The site on this bacterial DNA alkylation repair enzyme poses a mixed chemical problem. Its mostly helical surface sets nonpolar side chains, including a tryptophan, among acidic residues and arginines, so a binder has to cover greasy patches without stranding a charge away from water. Structures and outcomes here are computed, not measured, and every statement about binding is a prediction from a modeled interface.

Target sequence: MNFAKIQDMKKALPIIDEWLENDNPNTRRAVTEGLRIWTSRPYFKDNPNEAIRRIVALKEDPSEYVRKSVGNALRDISKKFPELIKDELNNWKLESKEINQVYKLASKLIN

Starting nanobody (VHH): EVQLVESGGGVVQPGGSLRLSCAASGFTIGIRTMYWYRQAAGIERELIASIILGEIIDYVDSVKGRFTISRDNSENTMYLQMNSLRAEDTGLYYCAKVRRPDLSALYKPVEDLLVWGQGTLVTVSS

Predicted structure:
């Protein structure tokens, strides 16, 4: 995902959000893959909840590929921000097979 | 064709309330990201409220606690409830949505990428 050339990542958020709403799950997945990497980049490193909030919004996405990307992204972010991810996951209601799939992936590195 | 029509503006005294509506056609609001902007005379439009991915609601500091964004998907309409209105809230109010972005969008001001309604005038005066 080539967000690297954005001089002001805050200004790119509306575009990122439109791509997260795209009807094509491959587009949505590409963005969640980008966001999981971008937590090591300046804006999201200083504002990790802006990435987490957007990724979490897709936790019940109808596409299994998007849900797997969400789970993997939250797992990777938990390496640097374990308490933020733990707090987020504690708010989830695990009432469906789909959200349980994401939860299992997301919590893999958290005690 | 995506169209947005604002309504609900009017003249109100300081401390009063108004509810603005943004009726959408050509797309379903659903979980779409949408915005409210306002424009006072002689200045650029200012983003004041956002509903992002249907869940994330952000406001600028000058309206926090006084304005509330909401939507009714069955009416395909977004709302802005404005309470405790002040003279500085006077202006033309627009709802907005990002049109289909491409890669060049990453190098443009977001305001250039928006579909706007025609606006609804809010006047706060005694």
């Amino acid at each position: 995902m080539n967000f690297a050339k954005i001089q002001d990542m805050k200004k790119a958020l509306p575009i990122i959000d439109e791509w997260l709403e795209n009807d094509n799950p491959n587009t949505r997945r590409a963005v969640t893959e980008g966001l999981r990497i971008w937590t090591s980049r300046p804006y999201f490193k200083d504002n990790p909840n802006e990435a987490i909030r957007r990724i979490v919004a897709l936790k019940e996405d109808p596409s299994e590929y998007v849900r797997k990307s969400v789970g993997n992204a939250l797992r990777d972010i938990s390496k640097k921000f374990p308490e933020l991810i733990k707090d987020e996951l504690n708010n989830w209601k695990l009432e469906s097979k789909e959200i349980n799939q994401v939860y299992k992936l997301a919590s893999k590195l958290i005690n | 064709e995506v169209q947005l029509v604002e309504s609900g503006g009017g003249v109100v005294q300081p401390g009063g309330s108004l509810r603005l509506s943004c009726a959408a056609s050509g797309f379903t609001i659903g979980i779409r990201t949408m915005y409210w902007y306002r424009q006072a005379a002689g200045i650029e439009r200012e983003l004041i409220a956002s509903i992002i991915l249907g869940e994330i609601i952000d406001y600028v500091d000058s309206v926090k606690g006084r304005f509330t964004i909401s939507r009714d998907n069955s009416e395909n309409t977004m709302y802005l409830q404005m309470n405790s209105l002040r003279a500085e809230d006077t202006g033309l109010y627009y709802c907005a949505k990002v049109r289909r972005p491409d890669l060049s969008a990453l190098y443009k001001p977001v305001e250039d990428l928006l579909v706007w309604g025609q606006g609804t005038l809010v006047t706060v005066s005694s």

Numbering is sequential along each chain and follows no antibody scheme. Residues belong to the nanobody unless marked as the target's. The start serves as the first running best.

The first design pairs I31L in CDR1 with V98Y in CDR3. I31 only grazes target E21, while V98 rests against target P14 and E18. In the presence of these edits, predicted binding to the target appears diminished. The variant has no reliable pose. Tyrosine may be too bulky at 98, but its effect cannot be separated from that of I31L, and neither is kept.

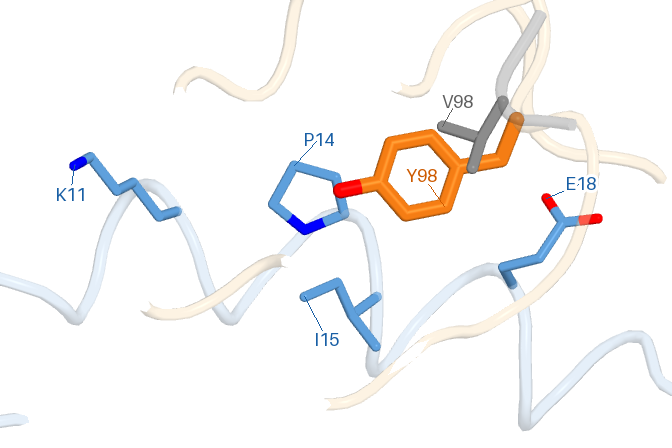
V98Y beside target K11, P14, I15 and E18, with the old side chain gray, the new one orange and the target residues blue. Throughout, dashed lines are the polar contacts of just the one model drawn; only those that persist from model to model count as bonds in the text.

Next come Y35L and L53V. Y35 in CDR1 lies against target P14, and L53 in CDR2 spans target L20, E21 and A57. Honestly, the modeled mutant looks like a step backward. Its placement is uncertain, though both edits shrink side chains that touch the target and could leave gaps. Both are dropped.

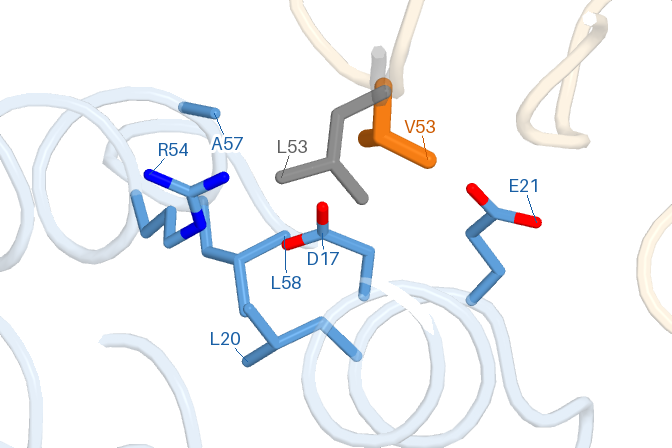
L53V, laid onto the earlier design's pose, with target D17, L20, E21, R54, A57 and L58.

I52F replaces a CDR2 isoleucine that leans on target D17. Flagging I52F: predicted to be looser than the running best. No dependable pose emerges, but the edit stands alone, which suggests that a rigid ring fits beside this aspartate less well than a compact aliphatic group. I52 stays.

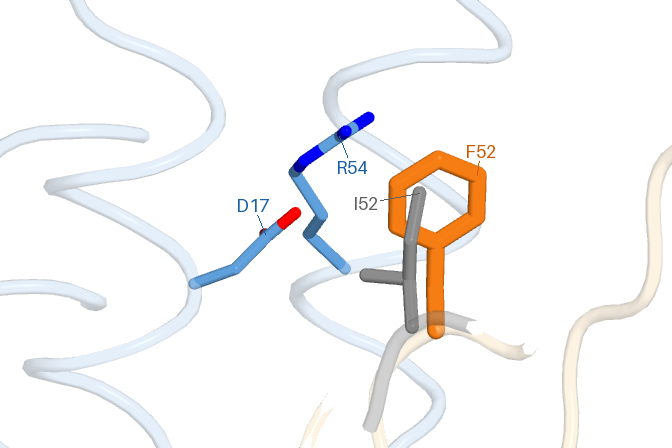
I52F with target D17 and R54.

K97N and V98K shift a positive charge one place along CDR3. K97 forms a salt bridge with target E18, and V98 contacts target P14 and E18. The variant is expected to bind less strongly. Its contacts are unresolved. Asparagine cannot make the salt bridge, and lysine brings charge to a partly nonpolar patch, so either could contribute. Neither is retained.

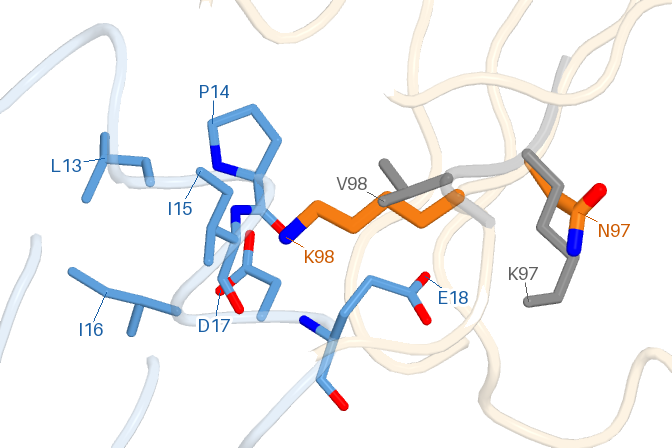
K97N and V98K, laid onto the earlier design's pose, with target L13, P14, I15, I16, D17 and E18.

V98L adds a carbon to the side chain that meets target P14 and E18. In the presence of V98L, modeled binding appears enhanced. Leucine now sits against target I15 and E18, although packing fades between P101 and target W19 and between L113 and target I15. A somewhat longer aliphatic group probably fills the space along this helix better. V98L joins the running best.

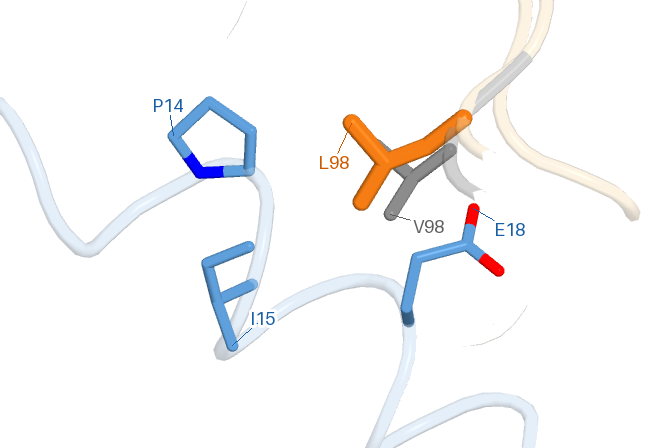
V98L with target P14, I15 and E18.

L53N and E55W both fall in CDR2. L53 now nestles among target L20, E21, R54 and A57, and E55 touches target A57. Honestly, this mutant looks like a large step backward in the prediction. It cannot be placed with confidence. A polar amide may be a poor substitute for leucine, or tryptophan may crowd the neighboring surface. Both edits are set aside.

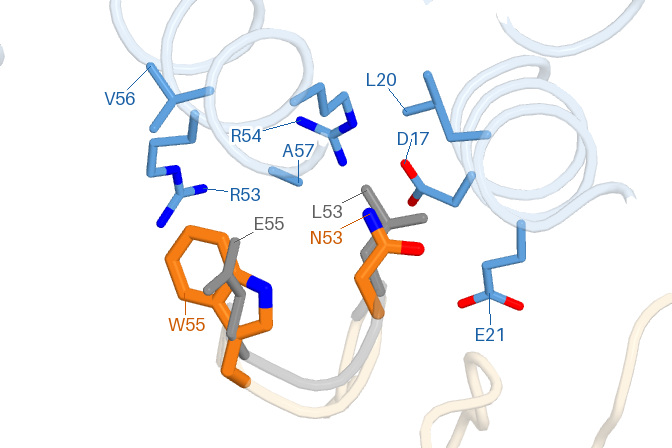
L53N and E55W with target D17, L20, E21, R53, R54, V56 and A57.

V110Y alters a CDR3 valine that rests on target P14. Flagging V110Y: predicted to be far looser than the running best. The new contacts cannot be read reliably, but a plausible explanation is that the space against the rigid proline takes a valine and has no room for a phenol ring. V110 stays.

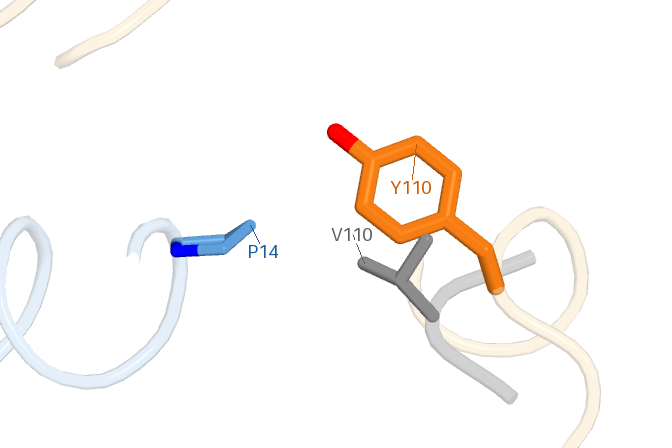
V110Y with target P14.

D58E and L113M each preserve the character of a side chain. D58 in CDR2 forms a salt bridge with target R53 while lying near the like charge of target E50, and L113 in CDR3 just brushes target I15. The variant is predicted to bind less strongly. E58 and M113 keep the same neighbors, while L103 gains contact with target W19 and E55 slips off target A57. These shifts do not clearly explain the result, and the edits are dropped.

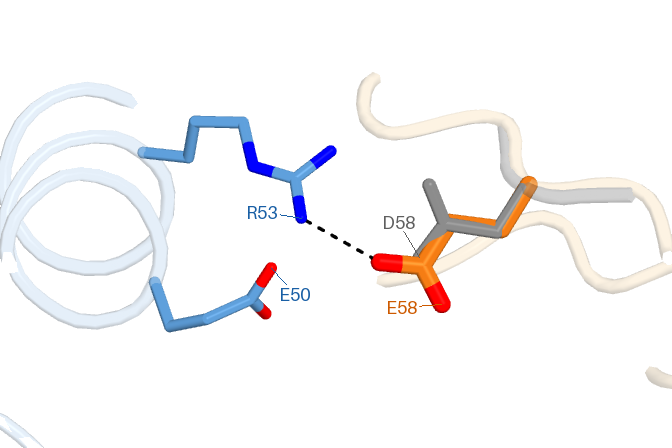
D58E with target E50 and R53.

I31R and R99L add an arginine to CDR1 and remove one from CDR3. I31 hardly reaches target E21, and R99 has no consistent partner on the target. In the presence of this pair, computed binding appears enhanced. R31 hydrogen-bonds to the backbone of target A57, while L99 remains unengaged. P101 gains a backbone hydrogen bond to target W19, and R32 trades its hydrogen bond to the backbone of target E21 for packing on that residue. Arginine's long reach may account for the gain, though R99L could help by reshaping CDR3. Both are carried forward with V98L.

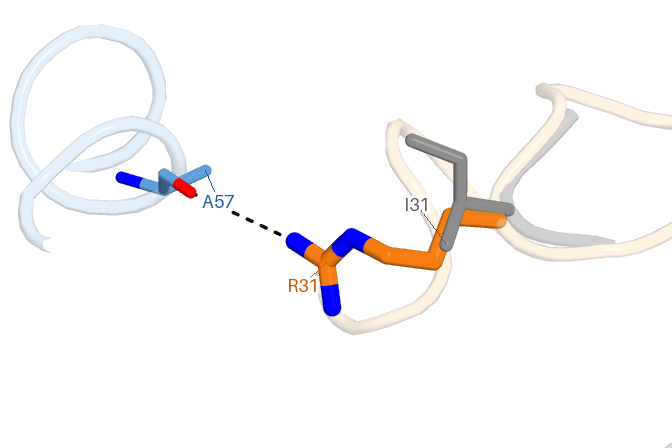
I31R with target A57.

L98Y and L106M replace CDR3 leucines. In the running best, L98 meets target P14 and E18, and L106 covers target I6, A12, I15 and W19. Honestly, the modeled mutant looks like a step backward. Y98 retains only target P14, M106 loses target A12 and I15, and the backbone hydrogen bond from P101 to target W19 disappears. Leucine's shape probably suits one or both positions better, and both leucines stay.

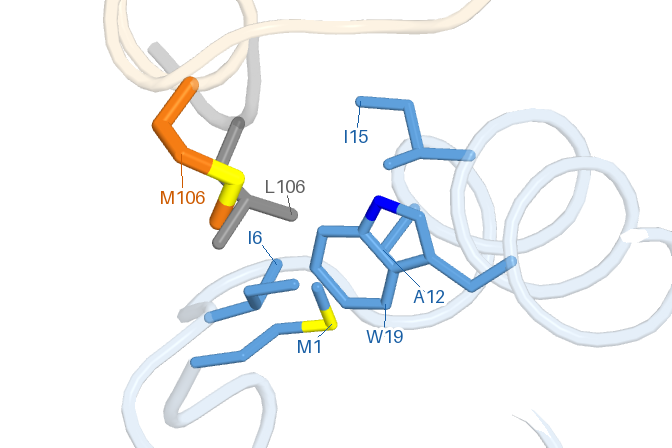
L106M with target M1, I6, A12, I15 and W19.

T33S removes a methyl group from a CDR1 residue that hydrogen-bonds to target E21 through both backbone and side chain. Flagging T33S: expected to be looser than the running best. Serine keeps those bonds, and packing even returns between P101 and target W19 and between L113 and target I15, so the contacts do not explain the loss. The methyl may help hold the hydroxyl in position. T33 stays.

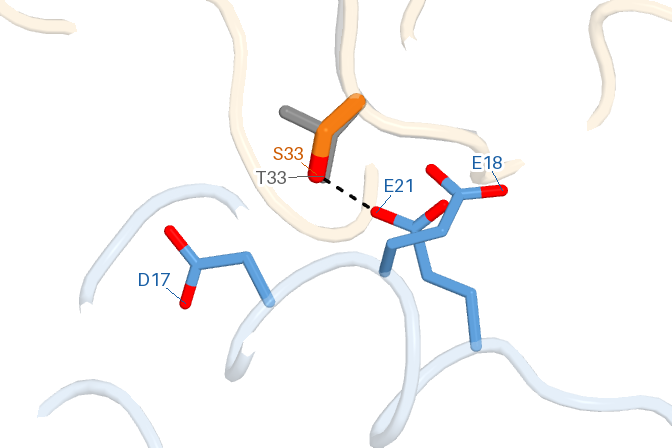
T33S with target D17, E18 and E21.

P101V replaces a CDR3 proline that lies on target I15 and E18 and hydrogen-bonds through its backbone to target W19. The variant is predicted to bind about as strongly. Valine keeps the backbone bond and packs against target E18 and W19, while K97 loses its salt bridge to target E18. Another compact nonpolar residue seems able to stand in for the ring. The running best is unchanged.

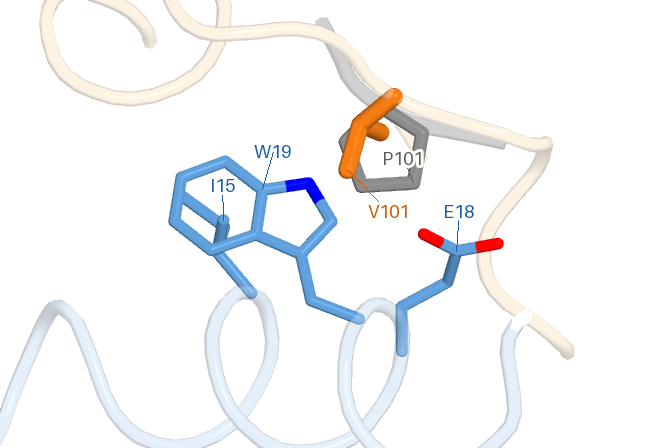
P101V with target I15, E18 and W19.

Y35F and L53T take a hydroxyl from CDR1 and add one to CDR2. Y35 by now only skims target P14, whereas L53 still contacts target L20, E21, R54 and A57. In the presence of these edits, predicted binding appears greatly diminished. There is no trustworthy pose. A short, polar threonine in leucine's place is the likelier cause, although Y35F cannot be cleared. Neither is kept.

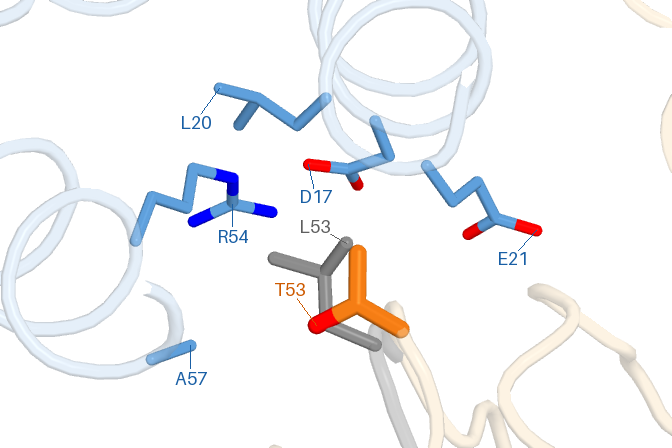
L53T, laid onto the earlier design's pose, with target D17, L20, E21, R54 and A57.

The next design combines E55V in CDR2 with P101V and L103F in CDR3. E55 touches target A57, P101 engages target I15, E18 and W19, and L103 lies against target M1 and W19. Honestly, the modeled mutant looks like an improvement. V55 and V101 keep their predecessors' contacts, F103 rests on target W19 alone, and the salt bridge from K97 to target E18 is lost again. Since P101V by itself makes little difference, the gain may come from removing a charge beside target A57, from setting an aromatic ring against the tryptophan, or from the combination. All three edits enter the running best.

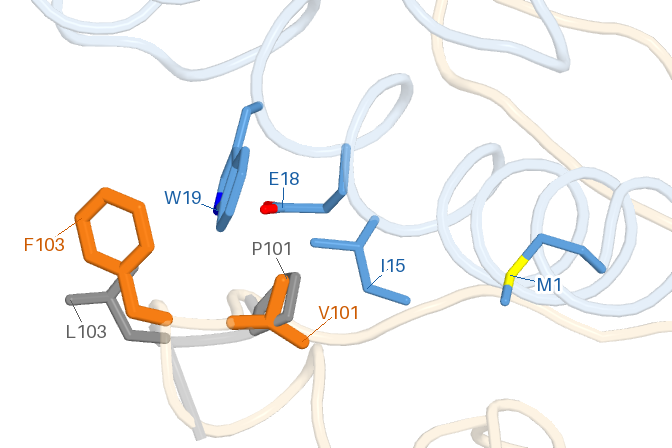
P101V and L103F with target M1, I15, E18 and W19.

V101K puts a long, positive side chain where valine contacts target I15 and E18 and makes a backbone hydrogen bond to target W19. Flagging V101K: predicted to be far looser than the running best. Lysine finds no lasting contact, even with target E18 nearby, while R32 regains its hydrogen bond to the backbone of target E21. The extra length or the cost of burying a charge probably pushes this part of CDR3 away. V101 stays.

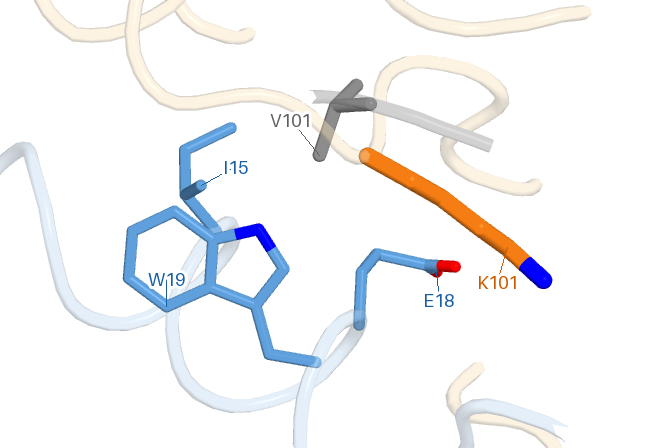
V101K with target I15, E18 and W19.

V101A trims the same valine where it meets target I15, E18 and W19. The variant is expected to bind about as strongly. Alanine still touches target I15, its backbone hydrogen-bonds to target E18 and W19, and A105 picks up target I15. A close backbone approach seems to matter more here than side-chain bulk. The running best keeps valine.

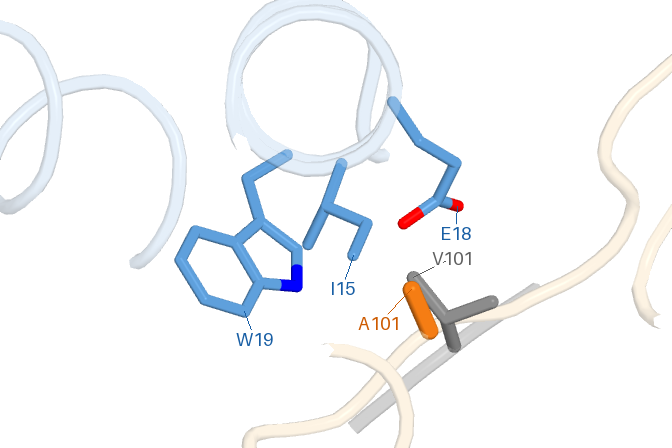
V101A with target I15, E18 and W19.

L53G and R100P change CDR2 and CDR3 together. L53 sits among target L20, E21, R54 and A57, while R100 makes only glancing contact with target E18 and N22. In the presence of these edits, computed binding appears diminished. G53 has no stable hold on the target, and P100 just grazes target E18. Elsewhere, R32 hydrogen-bonds to the backbone of target E21, L98 reaches target D17 and F103 reaches target F3. Losing the leucine probably outweighs these gains, though proline could also strain CDR3. Both edits are dropped.

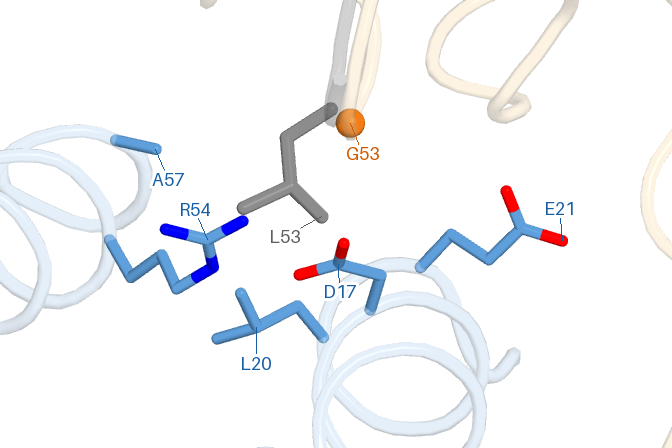
L53G with target D17, L20, E21, R54 and A57.

The best design in the series carries I31R, E55V, V98L, R99L, P101V and L103F. It ranks far above the start in the predictions, and its interface is modeled with moderate confidence.

Final sequence: EVQLVESGGGVVQPGGSLRLSCAASGFTIGRRTMYWYRQAAGIERELIASIILGVIIDYVDSVKGRFTISRDNSENTMYLQMNSLRAEDTGLYYCAKLLRVDFSALYKPVEDLLVWGQGTLVTVSS

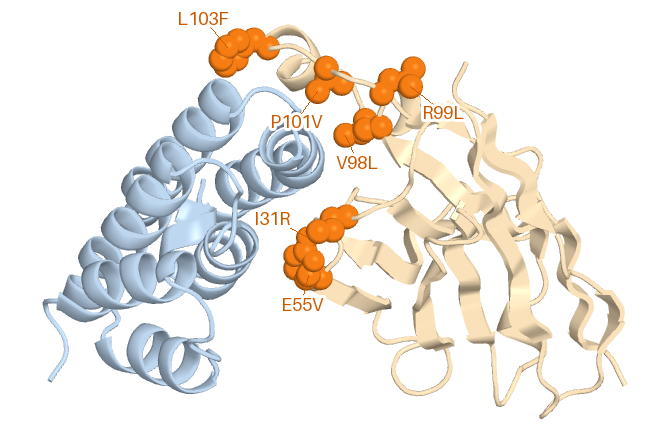
The whole final complex, with the target pale blue, the binder pale orange and the side chains that differ from the start as orange spheres.

The predictions favor a binder that lays closely fitting nonpolar side chains along this target's helices. In CDR3, that means leucine at 98 against target P14, I15 and E18, leucine at 106 against target A12 and I15, and valine at 110 against target P14. Position 101 accepts proline, valine or alanine, all compact residues whose backbone can bond to target W19. In CDR2, the favored arrangement has isoleucine at 52 beside target D17 and leucine at 53 across target L20, E21, R54 and A57. Every design replacing L53 ranks lower, although each also carries another edit. V55 and F103 are favored as part of a group, as are R31 and L99, though neither of the latter is among the final design's steady contacts.

The modeled polar anchors are threonine at 33, bonded to target E21, and salt bridges from R32 to target D23 and from D58 to target R53. R32 is never varied, nor is I56, which lies along target R53 and R54. The salt bridge from K97 to target E18 appears dispensable. The predictions disfavor the aromatic rings tried at 52 and 110, lysine at 101 and serine at 33. Less certainly, because the edits come in pairs, they also disfavor tyrosine or lysine at 98 and smaller or polar residues at 53.